The starting design is a 74-residue minibinder directed at a target known as coil containing protein, whose sequence here may represent a single domain.

Target sequence: MNLYLISQDENTDYDTYDSAIVAAENDKEAVMIHPDGDGAEWGGRYSAWASNPINVTATEIGKADKSVEKGIVLTSFNAG

Starting design: MRRRSERRLRYEGRNGSFLEVRAVREGDRWRVRLRARLIRARRVRVAPASGFEVREPAIDEVFRLAEKAARALR

Predicted complex (target, then binder):
């Protein structure tokens, strides 16, 4: 799998993620990964992330070892 | 004399949580090993163990995110 830096600047309130490092097969898959996990709601009133995957930027930064599971590797959360 | 060949971050919390990142430069890329155990961490999400390779410019982003996660564990 590839390693992506995903980021967004739509939601910069307190208690939000500005970015995360994720493992994914491609950038389309990477932008669908929410830092709060699989059950996270996109665009809710107190959402900690972008409102929609279209507003997320994915940049390929490297390669994950084969043992790495798809999903979140590391998150950047701004506690407010 | 500049270009570091190794970077490390390790944080240990009171409750047994830890985050460790070790990176070794290999040419124009960095090999990274990440290990973590997060107990009752809110919105600090880190894979328990991962190995990966990143392009040289991206290593600063890896450590920026790791430092953020470590601060949130306190």
């Amino acid at each position: 799998m590839n390693l992506y830096l995903i980021s967004q600047d739509e939601n910069t309130d307190y208690d939000t993620y500005d970015s995360a490092i994720v493992a994914a097969e491609n950038d389309k898959e990477a932008v669908m990964i929410h830092p709060d996990g699989d059950g996270a709601e996109w665009g809710g009133r107190y959402s900690a992330w972008a409102s929609n995957p279209i507003n997320v930027t994915a940049t390929e930064i490297g390669k994950a070892d084969k043992s790495v599971e798809k999903g979140i590797v590391l998150t950047s959360f701004n506690a407010g | 004399m500049r270009r570091r060949s190794e970077r490390r971050l390790r944080y240990e919390g009171r409750n047994g949580s830890f985050l460790e990142v070790r990176a070794v430069r290999e040419g124009d890329r960095w090999r990274v090993r990440l290990r973590a155990r997060l107990i009752r961490a809110r919105r600090v999400r880190v894979a328990p163990a991962s190995g990966f390779e990143v392009r040289e410019p991206a290593i600063d982003e890896v450590f920026r995110l790791a430092e953020k996660a470590a601060r949130a564990l306190r």

All structures and binding effects described here come from computation, and none is an experimental observation.

The binder's fourth strand and the loop before it form backbone hydrogen bonds with target I61, K63, D65, V73 and T75. From that loop, binder R43 reaches target Y17, D36 and F77. The binder's helix lies across the target's strands, where binder L65 rests among target L5, A20, I21, L74, T75 and S76, and binder R64 and K68 form salt bridges with target D18.

## Design 1: R43H

Binder R43 touches target Y17 and F77 and pairs with the charge of target D36. With histidine in its place, predicted affinity is essentially unchanged. Of these partners H43 keeps only F77, which suggests that the salt bridge is dispensable. The starting design remains the running best.

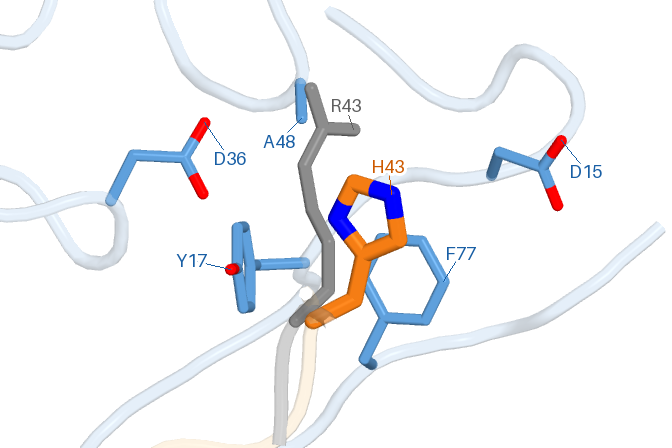
R43H near target Y17, D36 and F77, with the old side chain in gray, the new one in orange and target residues in blue. The close-ups each come from a single predicted structure, whose polar contacts are dashed; the text goes by what most predictions agree on, which may be fewer bonds.

## Design 2: R42P

Binder R42, a loop residue with no consistent target contact, becomes proline. The predicted effect is neutral. P42 also stays clear of the target, and the loop apparently accommodates its rigid backbone. The change is not kept.

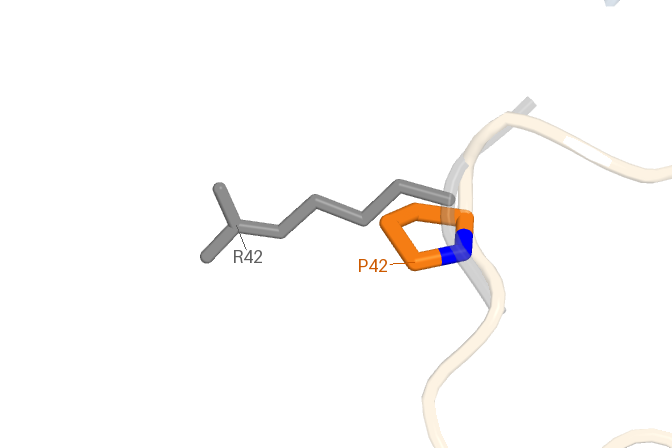
R42P, with no target residue close enough to draw.

## Design 3: E53R

This change reverses the charge of binder E53, which pairs backbone to backbone with target K63 from the fourth strand. The modelled interface holds steady, and the running best stands. R53 makes the same backbone bond, so side-chain charge probably matters little here.

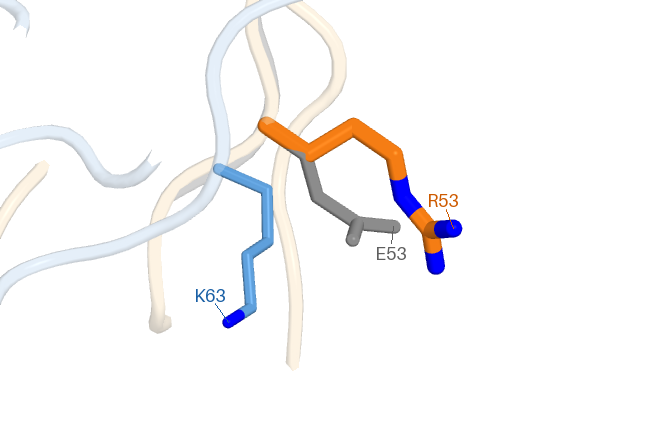
E53R beside target K63.

## Design 4: V46T and A58L

Binder V46, in the loop, lies against target L74, and binder A58, in the helix, against target I61. Changing them to threonine and leucine is predicted to impair binding severely.

Both new residues keep their partners, but contacts disappear between binder R43 and target D36, binder A47 and target V73, and binder E61 and target L5. Threonine brings a hydroxyl to a hydrophobic surface, while leucine may push the helix outward. Either could be responsible, and neither is kept.

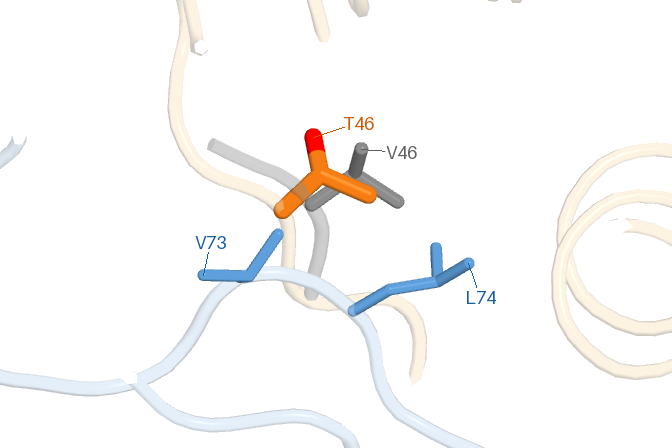
V46T beside target V73 and L74.

## Design 5: V54S and A69F

Serine replaces binder V54, a strand residue resting on target I61, and phenylalanine replaces binder A69, a helix residue that only grazes target L74 and T75. The modelled interface deteriorates sharply.

S54 hardly reaches I61, while F69 presses against L74. The binder loop loses contacts with target P35, D36 and V73. Lost hydrophobic cover at 54 and crowding at 69 are both plausible causes, and the pair is discarded.

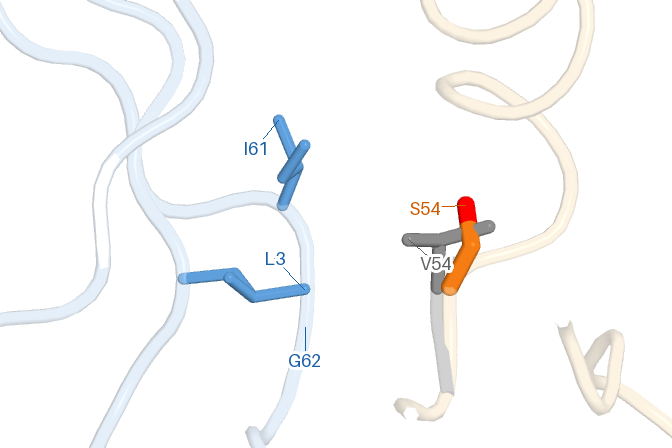
V54S near target L3, I61 and G62.

## Design 6: V44I

Binder V44, in marginal contact with target T75 from the loop, becomes isoleucine. Predicted affinity stays about level. I44 is just as peripheral, so its extra carbon seems to find no useful surface, and valine stays.

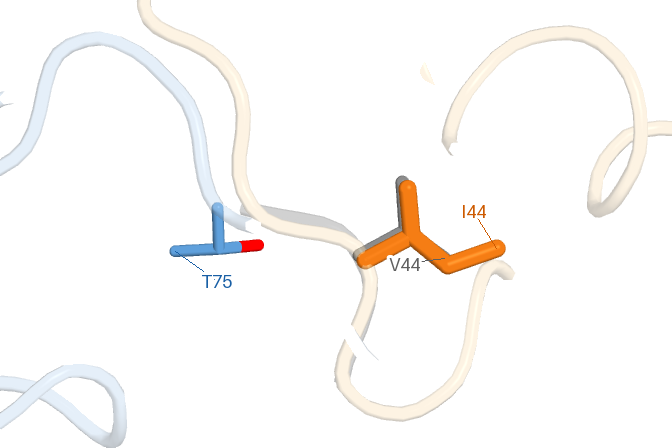
V44I near target T75.

## Design 7: L34A

Binder L34 extends from the third strand to target L74. Shortening it to alanine has a negative predicted effect. A34 has no lasting target contact, and binder A47 loses its packing against target V73. A larger hydrophobic side chain probably helps fill this region or supports the binder loop, so leucine is retained.

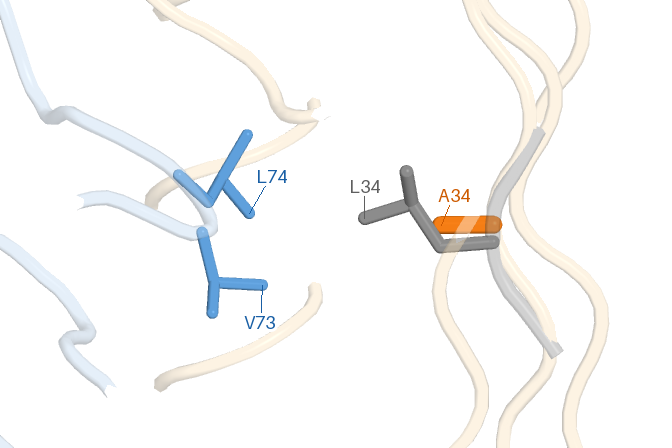
L34A near target V73 and L74.

## Design 8: L38V

Valine replaces binder L38, a loop residue that makes no regular contact with the target. The modelled interface improves, and this design becomes the running best.

V38 does not engage the target either. Elsewhere, binder R45 settles against target T75 and binder F52 loses touch with target V73. These shifts do not clearly explain the gain, which may arise indirectly through the shape of the loop.

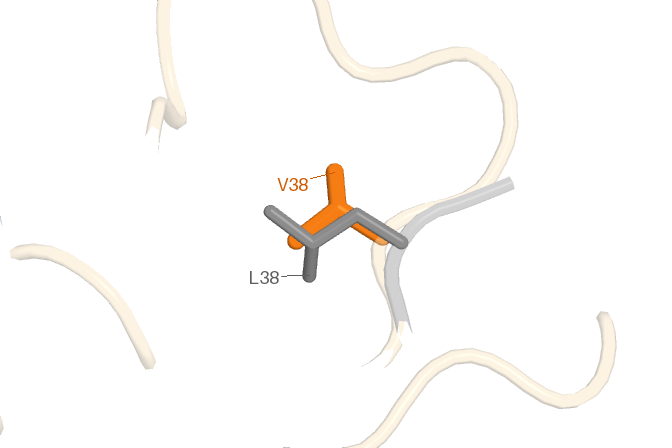
L38V, with no target residue near enough to be shown.

## Design 9: R43H and A72L

Histidine again replaces binder R43, which contacts target Y17, D36 and F77, while leucine replaces binder A72, a helix residue with no stable target partner. Together they are predicted to improve binding, and both join V38 in the running best.

H43 lies against target Y17 and F77 and makes a backbone hydrogen bond to target T75. L72 also reaches F77, offering a hydrophobic surface to its aromatic ring. Because R43H alone is neutral in the starting design, A72L is the likelier source of the gain, although the two may cooperate.

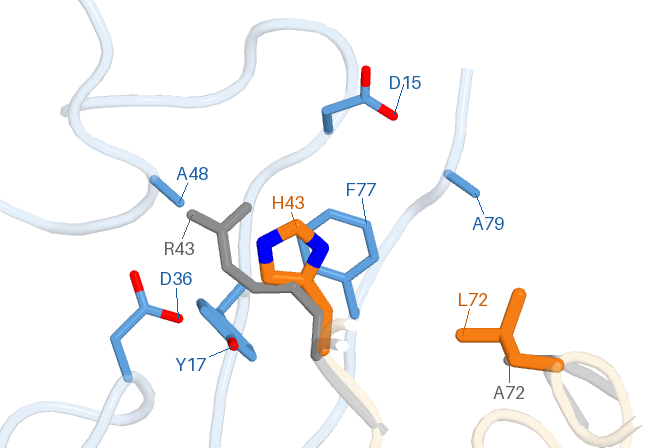
R43H and A72L around target Y17, D36, F77 and A79.

## Design 10: R55K

Binder R55, on the fourth strand, hydrogen-bonds to the backbones of target E60 and I61 and leans on I61. Lysine makes no appreciable difference to predicted affinity. K55 preserves only the backbone pairing with I61, which suggests that the arginine side chain adds little. The running best is unchanged.

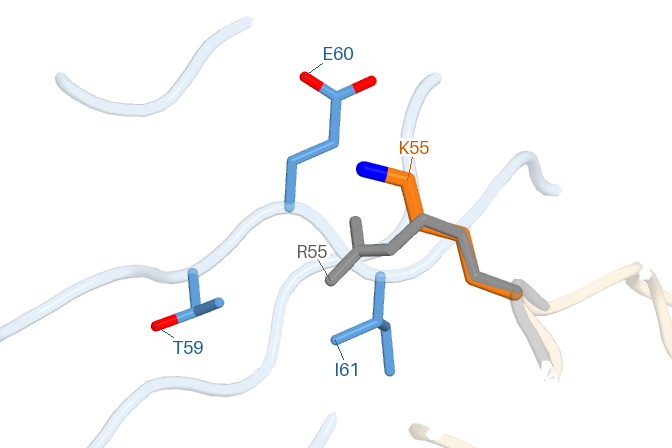
R55K beside target T59, E60 and I61.

## Design 11: H43Y and G51Y

Tyrosine replaces both binder H43, which contacts target Y17, T75 and F77, and binder G51, which pairs with the backbone of target D65. Predicted affinity decreases, and neither change is carried forward.

Y43 retains only F77. Y51 keeps the backbone bond and adds packing against D65, but binder R64 loses its salt bridge with target D18. The larger ring may fit poorly at 43, or position 51 may need glycine's flexibility.

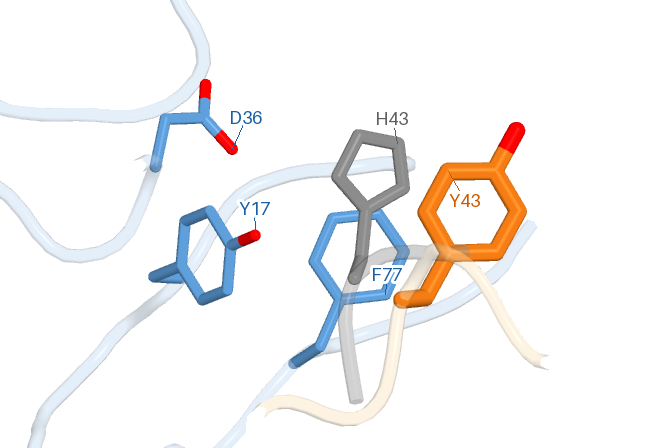
H43Y near target Y17, D36 and F77.

## Design 12: F52H and R55A

Binder F52, a strand residue touching target L3, becomes histidine, and binder R55, which contacts target E60 and I61, becomes alanine. The predicted effect is negligible, so the running best stays.

H52 touches target L3, A64, D65, V68 and V73 and hydrogen-bonds to the D65 backbone, while A55 keeps the backbone pairing with I61. Binder A49 and S50 also engage D65. However, binder G51 loses its bond to D65, and binder V46 and V54 lose contact with target L74 and I61, respectively. Gains and losses may cancel.

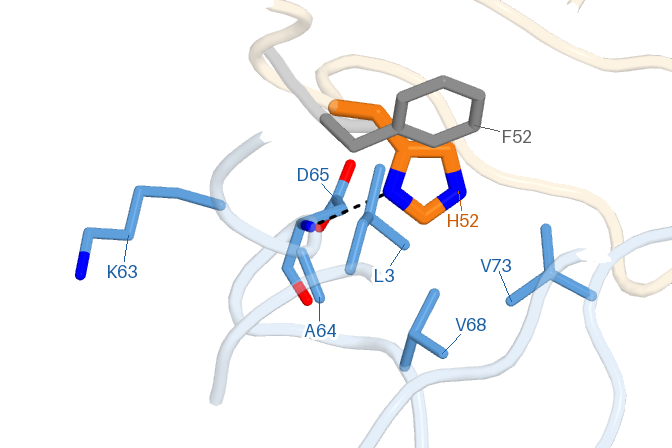
F52H among target L3, A64, D65, V68 and V73.

## Design 13: F52Y and L72I

Tyrosine replaces binder F52, next to target L3, and isoleucine replaces binder L72, next to target F77. The modelled interface deteriorates, and both changes are dropped.

Y52 spreads across target L3, A64, V68 and V73, I72 still meets F77, and binder R55 gains a salt bridge with target E60. The contacts of binder V46 and V54 vanish, but they also do so in the neutral design 12, so their loss is an incomplete explanation. The added hydroxyl may be poorly accommodated, or β-branched isoleucine may suit the helix less well.

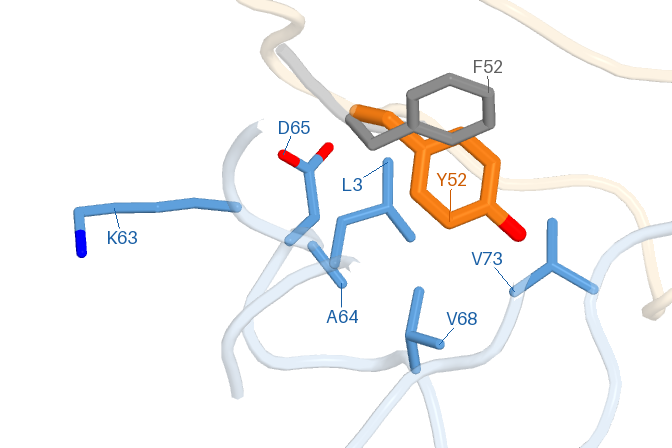
F52Y among target L3, A64, V68 and V73.

## Design 14: L34M

In the running best, binder L34 only brushes target V73. Changing it to methionine leaves the modelled interface about as good as before. M34 contacts both target V73 and L74, yet is not adopted. Taken with L34A, this suggests that the position needs hydrophobic bulk more than a particular shape.

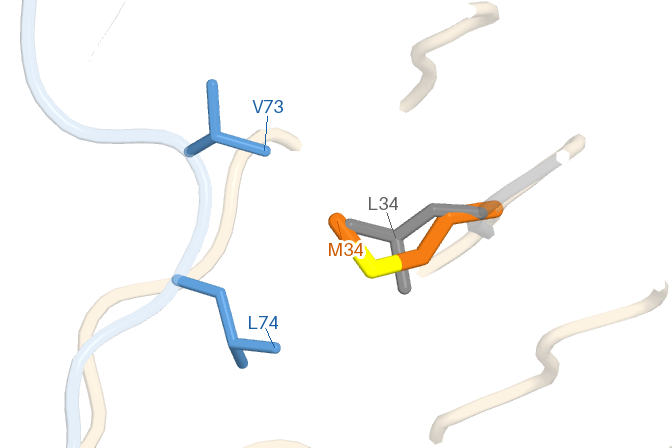
L34M beside target V73 and L74.

## Design 15: E61M and A66P

Within the binder's helix, E61 rests against target L5 and A66 lightly touches target L74. Changing them to methionine and proline has a strongly negative predicted effect, and the pair is rejected.

The binder can no longer be placed reliably on the target, so no new contacts can be assigned. Proline lacks the backbone NH needed for helical hydrogen bonding and is the likelier cause, though E61M is not tested separately.

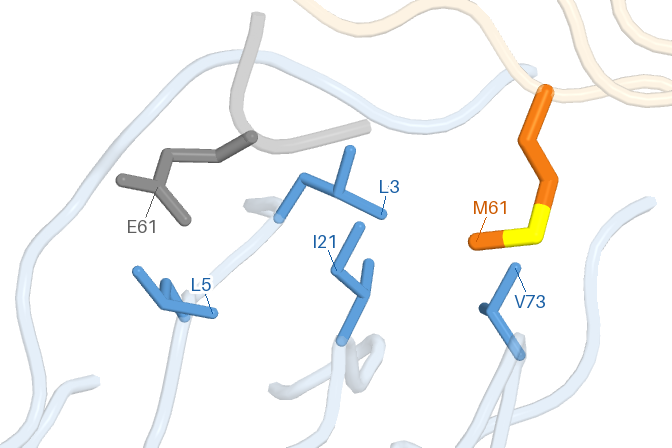
E61M laid onto the earlier design's pose, near target L3, L5, I21 and V73.

## Design 16: A58L and L72W

Two helix residues are enlarged: binder A58, against target I61, to leucine, and binder L72, against target F77, to tryptophan. Predicted affinity decreases steeply, and neither change is kept.

L58 still touches I61, and W72 reaches target F77 and A79. Binder H43 loses its contacts with target Y17 and T75, and binder E61 again parts from target L5. That last loss and a large decline occur in both designs containing A58L, pointing to crowding at 58, although the change is never isolated and tryptophan may also displace H43.

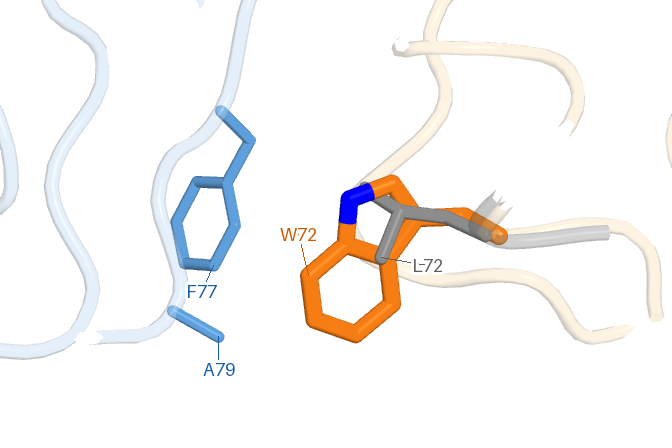
L72W beside target F77 and A79.

## Overall best design

Design 9, carrying L38V, R43H and A72L, is the overall best. Its interface is modelled with confidence, and it is predicted to bind far better than the starting design.

Final sequence: MRRRSERRLRYEGRNGSFLEVRAVREGDRWRVRLRARVIRARHVRVAPASGFEVREPAIDEVFRLAEKAARLLR

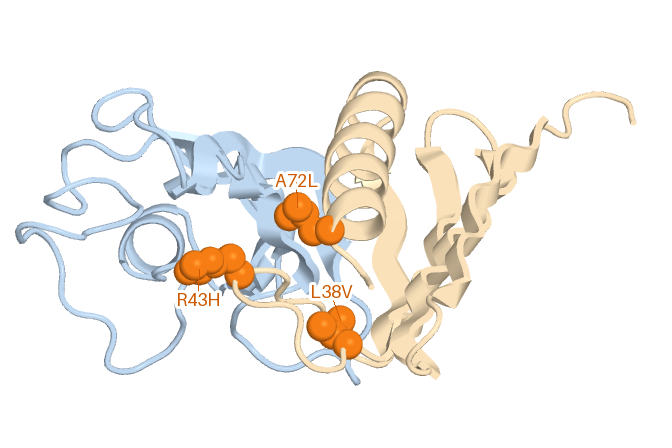
The final complex, with the target in pale blue, the binder in pale orange and side chains that differ from the start as orange spheres.

## What the target wants from a binder

The predictions favor a binder that pairs backbones with the target and covers its hydrophobic strand surface. Binder positions 45, 47, 51, 53 and 55 supply the pairing, and the side chains at 53 and 55 appear flexible in identity. Hydrophobic binder residues V46, F52, V54, V62 and L65 cover target L3, L5, I21, I61 and L74, while the basic binder residues R64 and K68 complement target D18. Most of these are retained features rather than individually tested preferences.

Around target F77, the favored combination is binder H43 with L72. Valine is preferred over leucine at binder position 38, and leucine or methionine over alanine at 34.

The predictions disfavor shortening binder L34. Less certainly, because these changes come in pairs, they also argue against polar replacements for binder V46 and V54, bulky residues at 51, 58 and 69, tyrosine at 43 or 52, isoleucine or tryptophan at 72, and proline within the helix. Extra contacts alone do not reliably raise predicted affinity, especially when existing ones are displaced.